Target, a ferrous iron transporter FeoA-like domain-containing protein: MSVLSDLAVGESGVLVALELPESVQNHLMHMGFVPDAHVVALRRAPAGDPTVYGIDGMEIALRHETAAAIRVKPIDAVQTQDEPSQLAEAAR
Starting binder, an 87-residue minibinder: SKAAEYDRLFEKIKRKMKKSDDPKKVVLDFAKEQLNKVKSPKRRKQIKRLIKMIKAIPDEEKNPEIYFLILDNILFNVVNAAVFLNQ

Co-folded model of the target and the binder:
């Protein structure tokens, strides 16, 4: 199981669930952190925390402890190149 | 350094919130002050969104973590995006 804080800068994921106190969870959902949302780790502060994530066209800073409580499915960046494309509609 | 400025401002406002009976007002006032200083249209849009979200928090909300989260997001748009490197 992966969490948002596992994403290195430049990596993406699909949001699965927020395992946070209700008020924090509700606030994050208003920021676009909802199930099935696409999230990208964009930048990290020089001290290593917080990390800035791209979600819903916005940049949102989260501390590591908050990001560690958000479950994601990582997107495999090399997946398309290593297998036949399912998008090739001709019988290739 | 700008990283030290970020931390110093974060801790200053955090202490102000801890001493206040109304941390929502503290963070809202801070966001409004920063909006008066910020010129970038993109950063202004983000701060305006944060202000709208702060106003939507119920007055009876006492969990300080939501206000610390909001504070990070105000400061990210104010102090200097360059301190947040993508590499």
């Amino acid at each position: 199981m992966s969490v948002l804080s596992d994403l290195a800068v430049g990596e993406s994921g699909v949001l699965v669930a927020l395992e946070l106190p209700e008020s924090v969870q509700n606030h994050l959902m208003h920021m676009g952190f909802v199930p099935d949302a696409h999230v990208v780790a964009l930048r990290r502060a020089p001290a290593g925390d917080p990390t800035v994530y791209g979600i819903d066209g916005m940049e949102i800073a989260l501390r590591h402890e908050t990001a560690a409580a958000i479950r994601v499915k990582p997107i495999d960046a090399v997946q398309t190149q290593d297998e036949p494309s399912q998008l090739a509609e001709a019988a290739r | 350094s700008k990283a030290a400025e970020y931390d110093r401002l974060f801790e200053k406002i955090k202490r102000k919130m801890k001493k206040s009976d109304d941390p929502k007002k503290v963070v809202l006032d801070f966001a409004k002050e920063q909006l008066n200083k910020v010129k970038s249209p993109k950063r202004r849009k983000q701060i305006k969104r944060l202000i709208k979200m702060i106003k939507a928090i119920p007055d009876e909300e006492k969990n300080p973590e939501i206000y610390f989260l909001i504070l990070d997001n105000i400061l990210f748009n104010v102090v200097n995006a360059a301190v947040f490197l993508n590499q």

The site on the target combined a helical stretch (S23, V24, H27, L28, H30, M31), strand residues (R43, V52, M58, E59, I60, A61, L62) and loop residues (P21, A45, P46, A47, P50, D56, G57, R63). It was largely greasy, with histidines on the helix and charge at R43, E59 and R63. FeoA-like domains are associated with bacterial uptake of ferrous iron. Every pose and every effect on binding below was computed from modeled structures; nothing has been tested at the bench.

The starting binder met this site mainly with its helices 3 and 4. From helix 3, Q46 and R49 lay against the target's M58 and hydrogen-bonded to the target backbone, while M53 sat on M31. From helix 4, I66 and L69 faced the target helix, and D72, N73, F76 and F84 covered the strands and the proline-containing loops. Y6 on helix 1 touched P50. This binder was the first reference, and each mutant was compared with the reference of its moment.

The first mutant carried two substitutions, K42→Q on helix 3 and E65→K at the start of helix 4. K42 had formed a salt bridge with the target's E59, and the binder's E65 had sat near the target's own E65, like charge facing like. With both changes introduced, predicted binding stayed about the same, and the reference was kept. Q42 held no lasting contact, and K65 came only marginally near the target's E65. A lost attraction and a removed repulsion may have offset each other, but the pair was never separated.

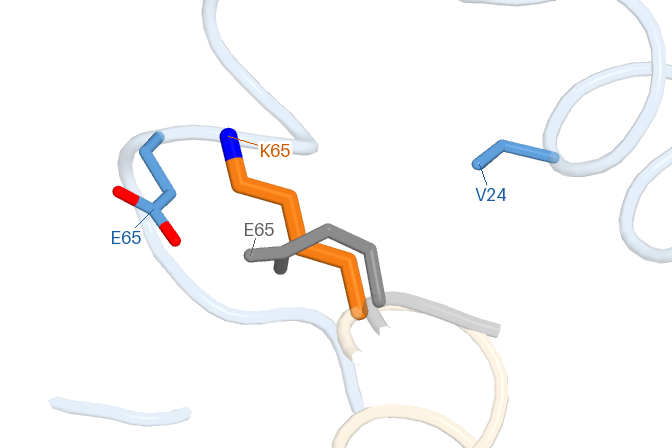
This close-up shows E65→K, with the old side chain in gray, the new one in orange, and the target's V24 and E65 in blue. The close-ups each come from a single predicted structure, whose polar contacts are dashed; the description keeps to bonds found in a majority of the models.

The next mutant was D72→A, on helix 4. D72 had rested against the target's P50 and paired its negative charge with R63. D72→A vs. the reference, predicted binding: advantage to the reference, which was retained. The model could not place this mutant reliably, so its contacts could not be read. Alanine has neither the charge to pair with R63 nor much surface to offer P50, which probably accounted for the loss.

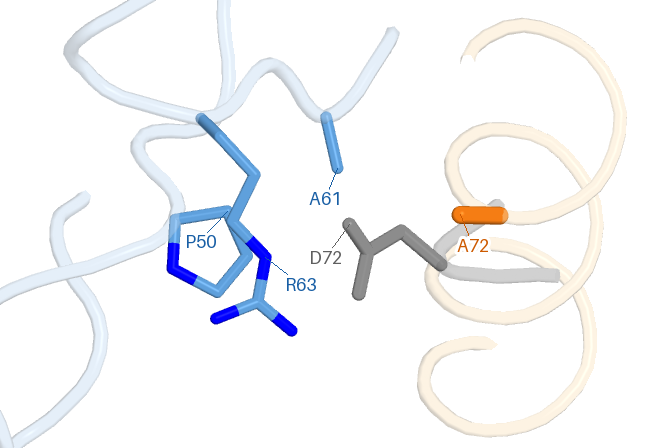
This close-up shows D72→A laid onto the earlier design's pose, near the target's P50, A61 and R63.

I70→M followed, also on helix 4. I70 had made no lasting contact with the target. For this mutant, the interface was predicted to bind worse, and I70 stayed. M70 did reach the target's H27, but the whole pose shifted: F76 picked up P50 and R63, while I66 lost H27 and L69 lost L28. The likely reason was that the new contact came at the expense of greasy ones already made to the target helix.

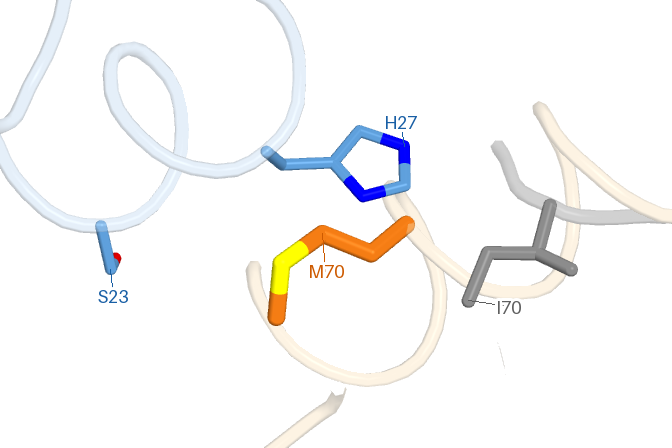
This close-up shows I70→M with the old binder laid onto the new pose, near the target's S23 and H27.

N86→S altered the loop at the binder's C-terminal end. N86 had only grazed the target's V9, L42 and R43. Applied to the reference, the substitution was predicted to be neutral for binding, and it was not carried forward. S86 settled against R43 alone. Both side chains are small to medium and polar, and neither had much of a hold here, so a small effect was unsurprising.

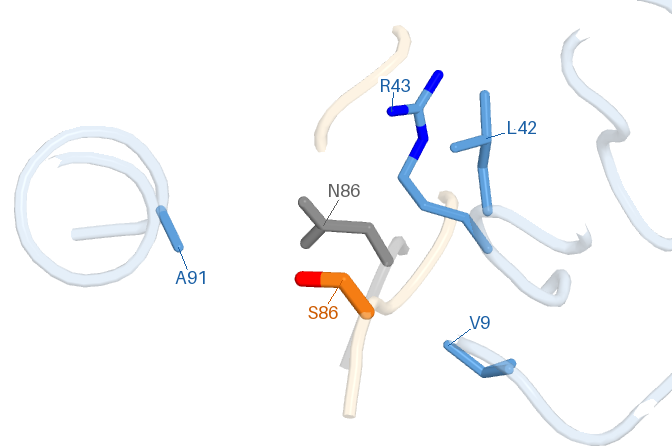
This close-up shows N86→S near the target's V9, L42, R43 and A91.

Another double mutant combined Q46→T on helix 3 with F84→Y near the end of helix 4. Q46 had lain against M58 and hydrogen-bonded through its side chain to the backbone of E59. F84 had covered R43, A45, P50 and V52, with its own backbone hydrogen-bonded to R43. With the two introduced together, binding was predicted to weaken, and neither was kept. T46 lost its lasting contacts. Y84 still lay on R43, A45 and V52, added R44 and a side-chain hydrogen bond to the backbone of A45, but no longer touched P50. Threonine is shorter than glutamine, which may explain the emptied position 46; how much each substitution cost was not resolved.

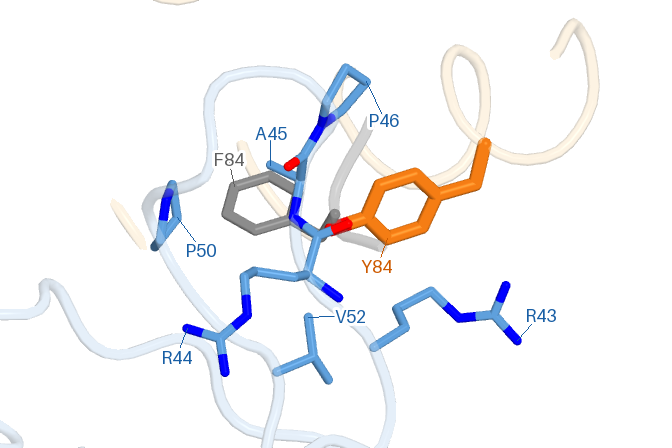
This close-up shows F84→Y with the old binder laid onto the new pose, near the target's R43, R44, A45, P46, P50 and V52.

F68→E and N73→S were then made together on helix 4. F68 had no lasting contact with the target. N73 had touched A61 and hydrogen-bonded through its side chain to that residue's backbone. F68→E with N73→S vs. the reference, predicted binding: advantage to the mutant, and both substitutions were carried forward into a new reference. E68 also made no lasting contact, while S73 kept the hydrogen bond to A61. The pose shifted, bringing Q46 against E59, M53 against M58, and the side chain of R49 into a hydrogen bond with the backbone of G57. Those helix 3 contacts may have helped, but the gain could not be assigned to either substitution.

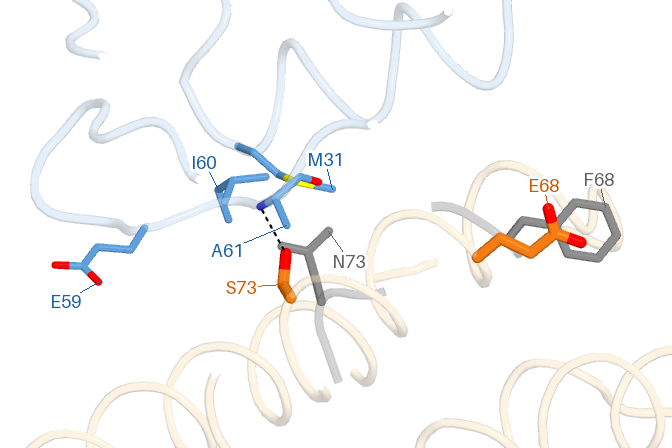
This close-up shows N73→S and F68→E near the target's M31, E59, I60 and A61.

D72→E returned to helix 4 at a position that still touched P50 and formed a salt bridge with R63. For this mutant, the interface was predicted to bind worse, and D72 was retained. E72 preserved both contacts, and Q46 and R49 even gained contact with M58. On the other side, N63 lost its hydrogen bond to S23, and F76 let go of R44 and A45. Glutamate carries the same charge on a longer side chain, so the extra length, rather than any loss of charge, was the probable cause.

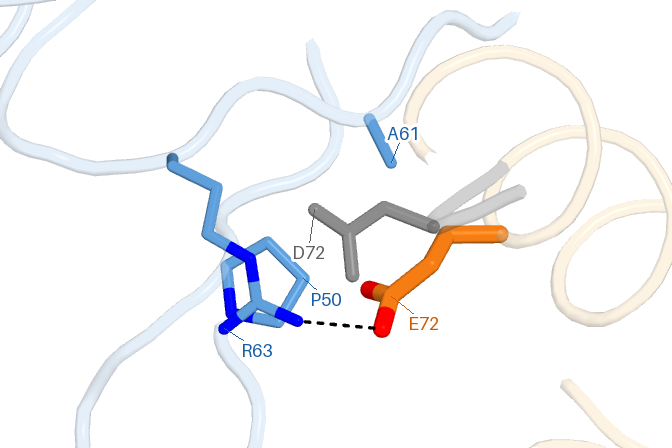
This close-up shows D72→E near the target's P50, A61 and R63.

V83→Y lay near the end of helix 4, where V83 had touched the target's P46. Applied to the reference, it was predicted to leave binding essentially unchanged, and V83 stayed. Y83 made no lasting contact at all. Losing the touch on P46 without a visible penalty suggested that this one contact had contributed little.

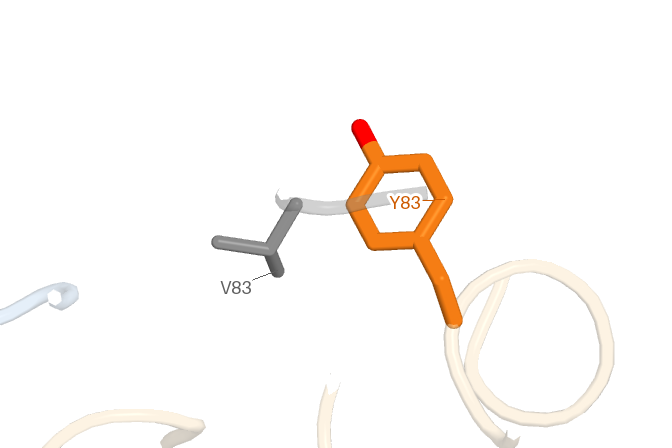
This close-up shows V83→Y with the old binder laid onto the new pose, where no target residue is close enough to be drawn.

M53→F came next, on helix 3. M53 had been in contact with M31, M58 and I60. With phenylalanine introduced, binding was predicted to improve, and F53 was carried forward. It lay against H30 and M31, giving up M58 and I60. Elsewhere, Q46 gained a side-chain hydrogen bond to the backbone of G57 and L69 reached M31, while I66 lost S23. A flat aromatic ring suits a surface made of a histidine and a methionine, which was a plausible reason for the gain.

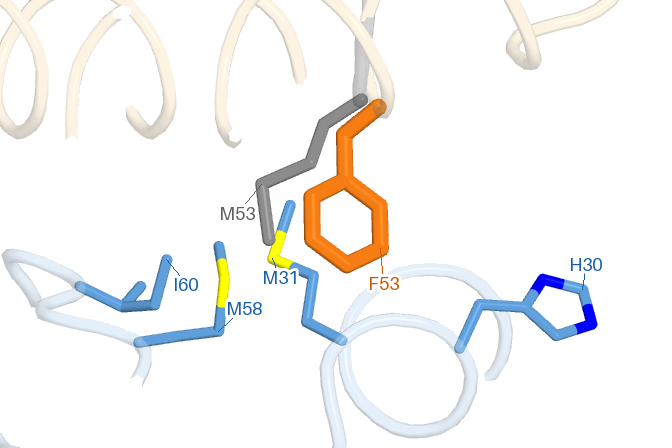
This close-up shows M53→F near the target's H30, M31, M58 and I60.

A81→F put a large ring on helix 4 where A81 had touched P46. A81→F vs. the reference, predicted binding: a tie, and A81 was kept. F81 came only loosely near R44 and A45, and the binder's A3 and V83 both lost P46. The added greasy surface found little to cover, which probably explained why its bulk brought no benefit.

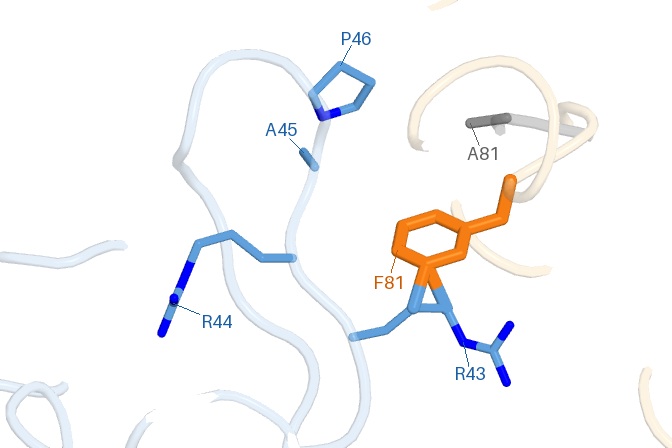
This close-up shows A81→F near the target's R43, R44, A45 and P46.

S73→A tested the serine that had entered the reference earlier. S73 had held a side-chain hydrogen bond to the backbone of A61. For this mutant, the interface was predicted to bind far worse, and S73 stayed. A73 made only slight contact with E59 and A61. Serine and alanine differ by a single hydroxyl, so the lost hydrogen bond was the most likely reason.

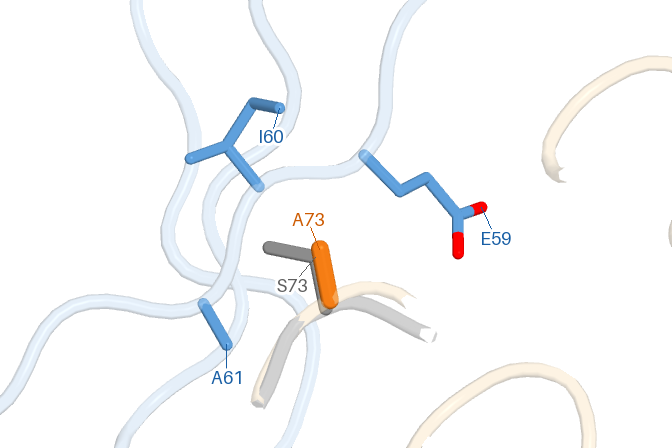
This close-up shows S73→A near the target's E59, I60 and A61.

F76→I changed the middle of helix 4. F76 had spread across R43, R44, A45, P50, V52 and A61. Applied to the reference, isoleucine was predicted to favor binding, and it was carried forward. I76 touched only V52 and A61, and V83 lost P46. Fewer contacts do not by themselves explain a gain; perhaps the smaller aliphatic side chain simply suited these two small, greasy residues better.

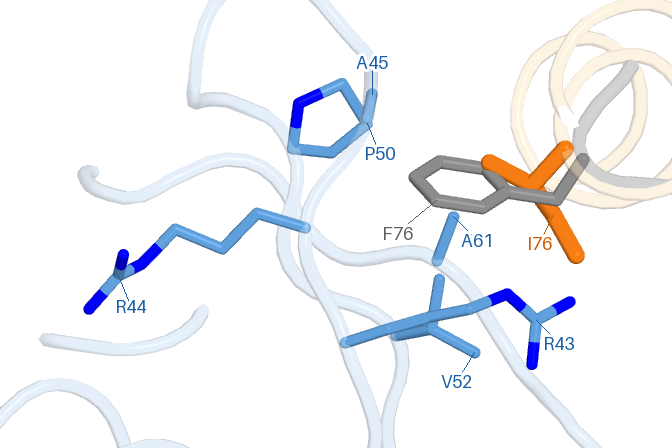
This close-up shows F76→I near the target's R43, R44, A45, P50, V52 and A61.

L69→Q replaced a leucine on helix 4 that had been buried against L28, M31 and L62. With glutamine introduced, binding was predicted to weaken by a large margin, and L69 was kept. Q69 touched V24 instead, and the pose shifted. R49 formed a salt bridge and a backbone-directed hydrogen bond with D56, but Y6 lost P50, and both Q46 and R49 lost their hydrogen bonds to G57. A polar side chain among greasy neighbors was the probable fault, and the new polar contacts did not make up for it.

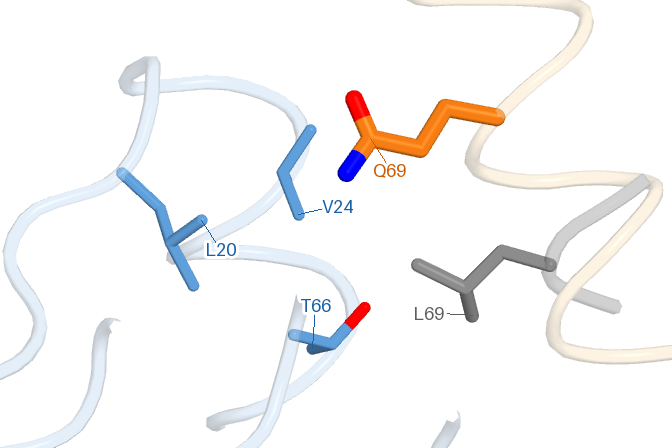
This close-up shows L69→Q with the old binder laid onto the new pose, near the target's L20, V24 and T66.

Y6→D on helix 1 and I66→V on helix 4 were introduced together. Y6 had rested on A45, P46 and P50, and I66 on V24 and H27. The double mutant vs. the reference, predicted binding: a large advantage to the reference, so neither was adopted. D6 held no lasting contact, V66 only skimmed P21, S23 and V24, and the binder took up a different pose. Aspartate cannot replace a tyrosine's broad ring against prolines, and valine is shorter than isoleucine; either or both could have been responsible.

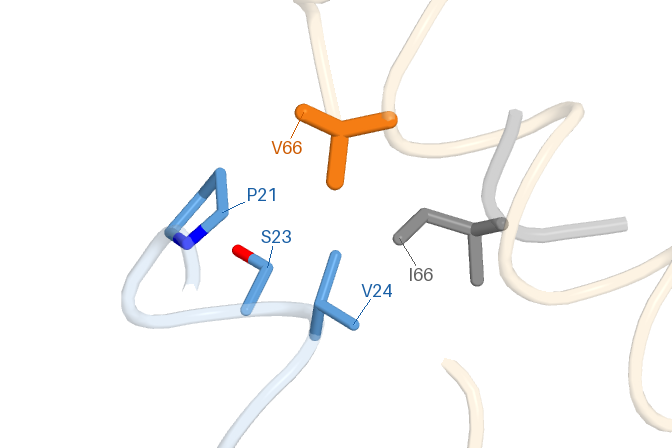
This close-up shows I66→V with the old binder laid onto the new pose, near the target's P21, S23 and V24.

N80→D lay further along helix 4, where N80 had no lasting contact with the target. For this mutant, the interface was predicted to bind no differently, and N80 stayed. D80 made no lasting contact either, which fitted the absence of any effect.

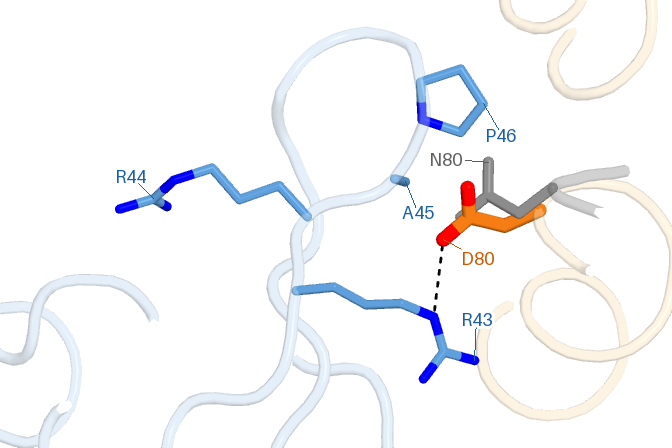
This close-up shows N80→D near the target's R43, R44, A45 and P46.

S73→H revisited the serine hydrogen-bonded to the backbone of A61. Applied to the reference, histidine was predicted to disfavor binding strongly, and S73 was retained. H73 kept that hydrogen bond and also touched M31, I60 and A61. Around it, however, Q46 lost its bond to G57, R49 lost contact with G57, F53 lost H27, and the binder's R43 came near the target's R43, like charges together, while also pairing with E59. The hydrogen bond alone was evidently not enough; histidine's greater bulk probably disturbed the neighboring fit.

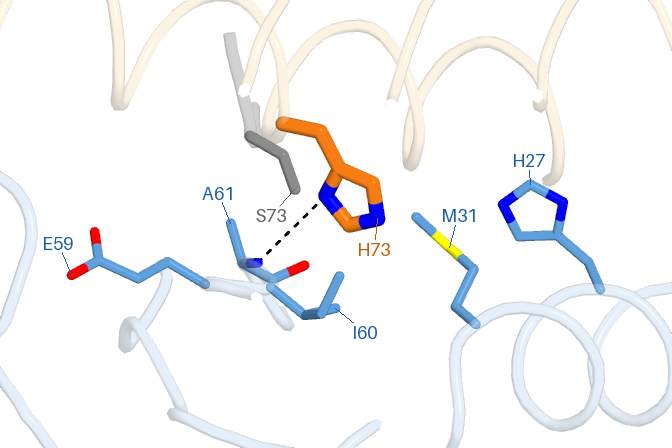
This close-up shows S73→H near the target's H27, M31, E59, I60 and A61.

D72→L tried a greasy side chain where D72 was now resting against P50. With leucine introduced, predicted binding weakened greatly, and D72 stayed. L72 left P50 and lay against R63. Setting an uncharged, greasy side chain beside an arginine, in place of an acidic one, was a likely reason.

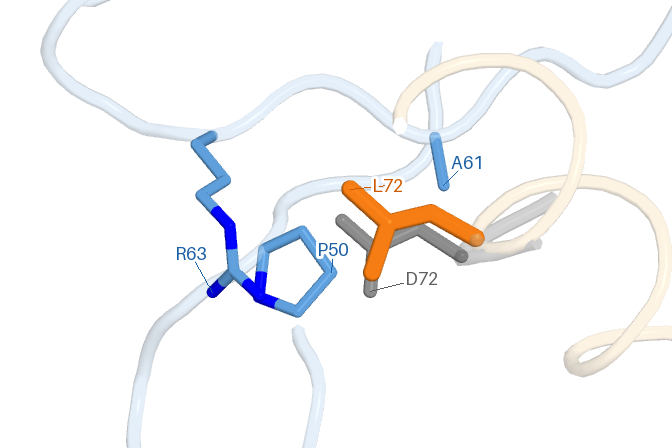
This close-up shows D72→L near the target's P50, A61 and R63.

E61→Q, in the loop before helix 4, was paired with I66→F. E61 had hydrogen-bonded to S23 and H27 and lain against H27, while I66 had covered V24 and H27. The double mutant vs. the reference, predicted binding: a large advantage to the reference, and both original residues were kept. Q61 held no lasting contact. F66 kept H27 but lost V24, I70 gained H27, I57 lost it, and L69 let go of L28 and M31. The loss of a negative charge beside the histidine and the larger ring at 66 may each have contributed; the pair did not show which mattered more.

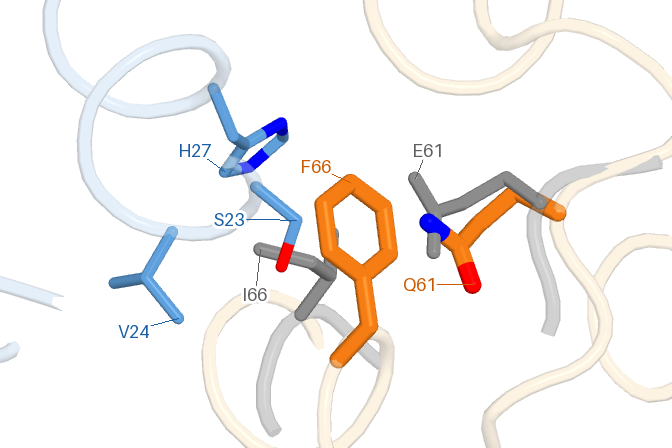
This close-up shows I66→F and E61→Q near the target's S23, V24 and H27.

The last reference, carrying F68→E, N73→S, M53→F and F76→I, was the best design overall, and its predicted binding was far better than that of the starting binder.
Final binder: SKAAEYDRLFEKIKRKMKKSDDPKKVVLDFAKEQLNKVKSPKRRKQIKRLIKFIKAIPDEEKNPEIYELILDSILINVVNAAVFLNQ

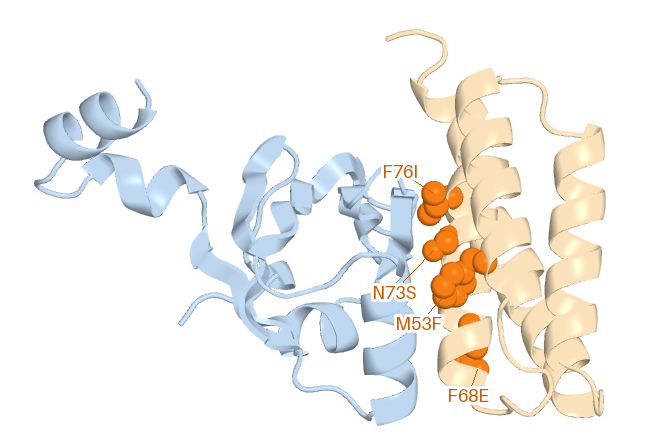
The whole final complex is shown with the target in pale blue, the binder in pale orange, and the side chains that differ from the start as orange spheres.

Taken together, the predictions favored a binder that kept a greasy face on the target helix and placed small, exact polar contacts beside it. L69 was the clearest greasy position: it needed an aliphatic side chain against L28, M31 and L62, and a polar one was costly. At 53, an aromatic ring over H30 and M31 was favored over methionine. At 76, isoleucine against V52 and A61 was favored over a phenylalanine that touched more. Isoleucine at 66, against V24 and H27, looked worth keeping, though its valine and phenylalanine replacements were tried only alongside other changes.

The polar positions were just as demanding. Position 73 favored a small side chain able to hydrogen-bond to the backbone of A61: alanine lost the bond, and histidine kept it but brought too much bulk. Position 72, beside P50 and R63, favored aspartate over alanine, leucine and even the longer glutamate. Q46, E61 and Y6 also appeared to support the interface, but each was changed only in a pair, so their separate value remained unsettled.

The predictions advised against polar groups in the greasy patch, extra bulk near A61, and counting contacts as if more were always better. Changes at 80, 81, 83 and 86, toward the end of helix 4 and just beyond it, made little predicted difference and offered less to gain than the central positions.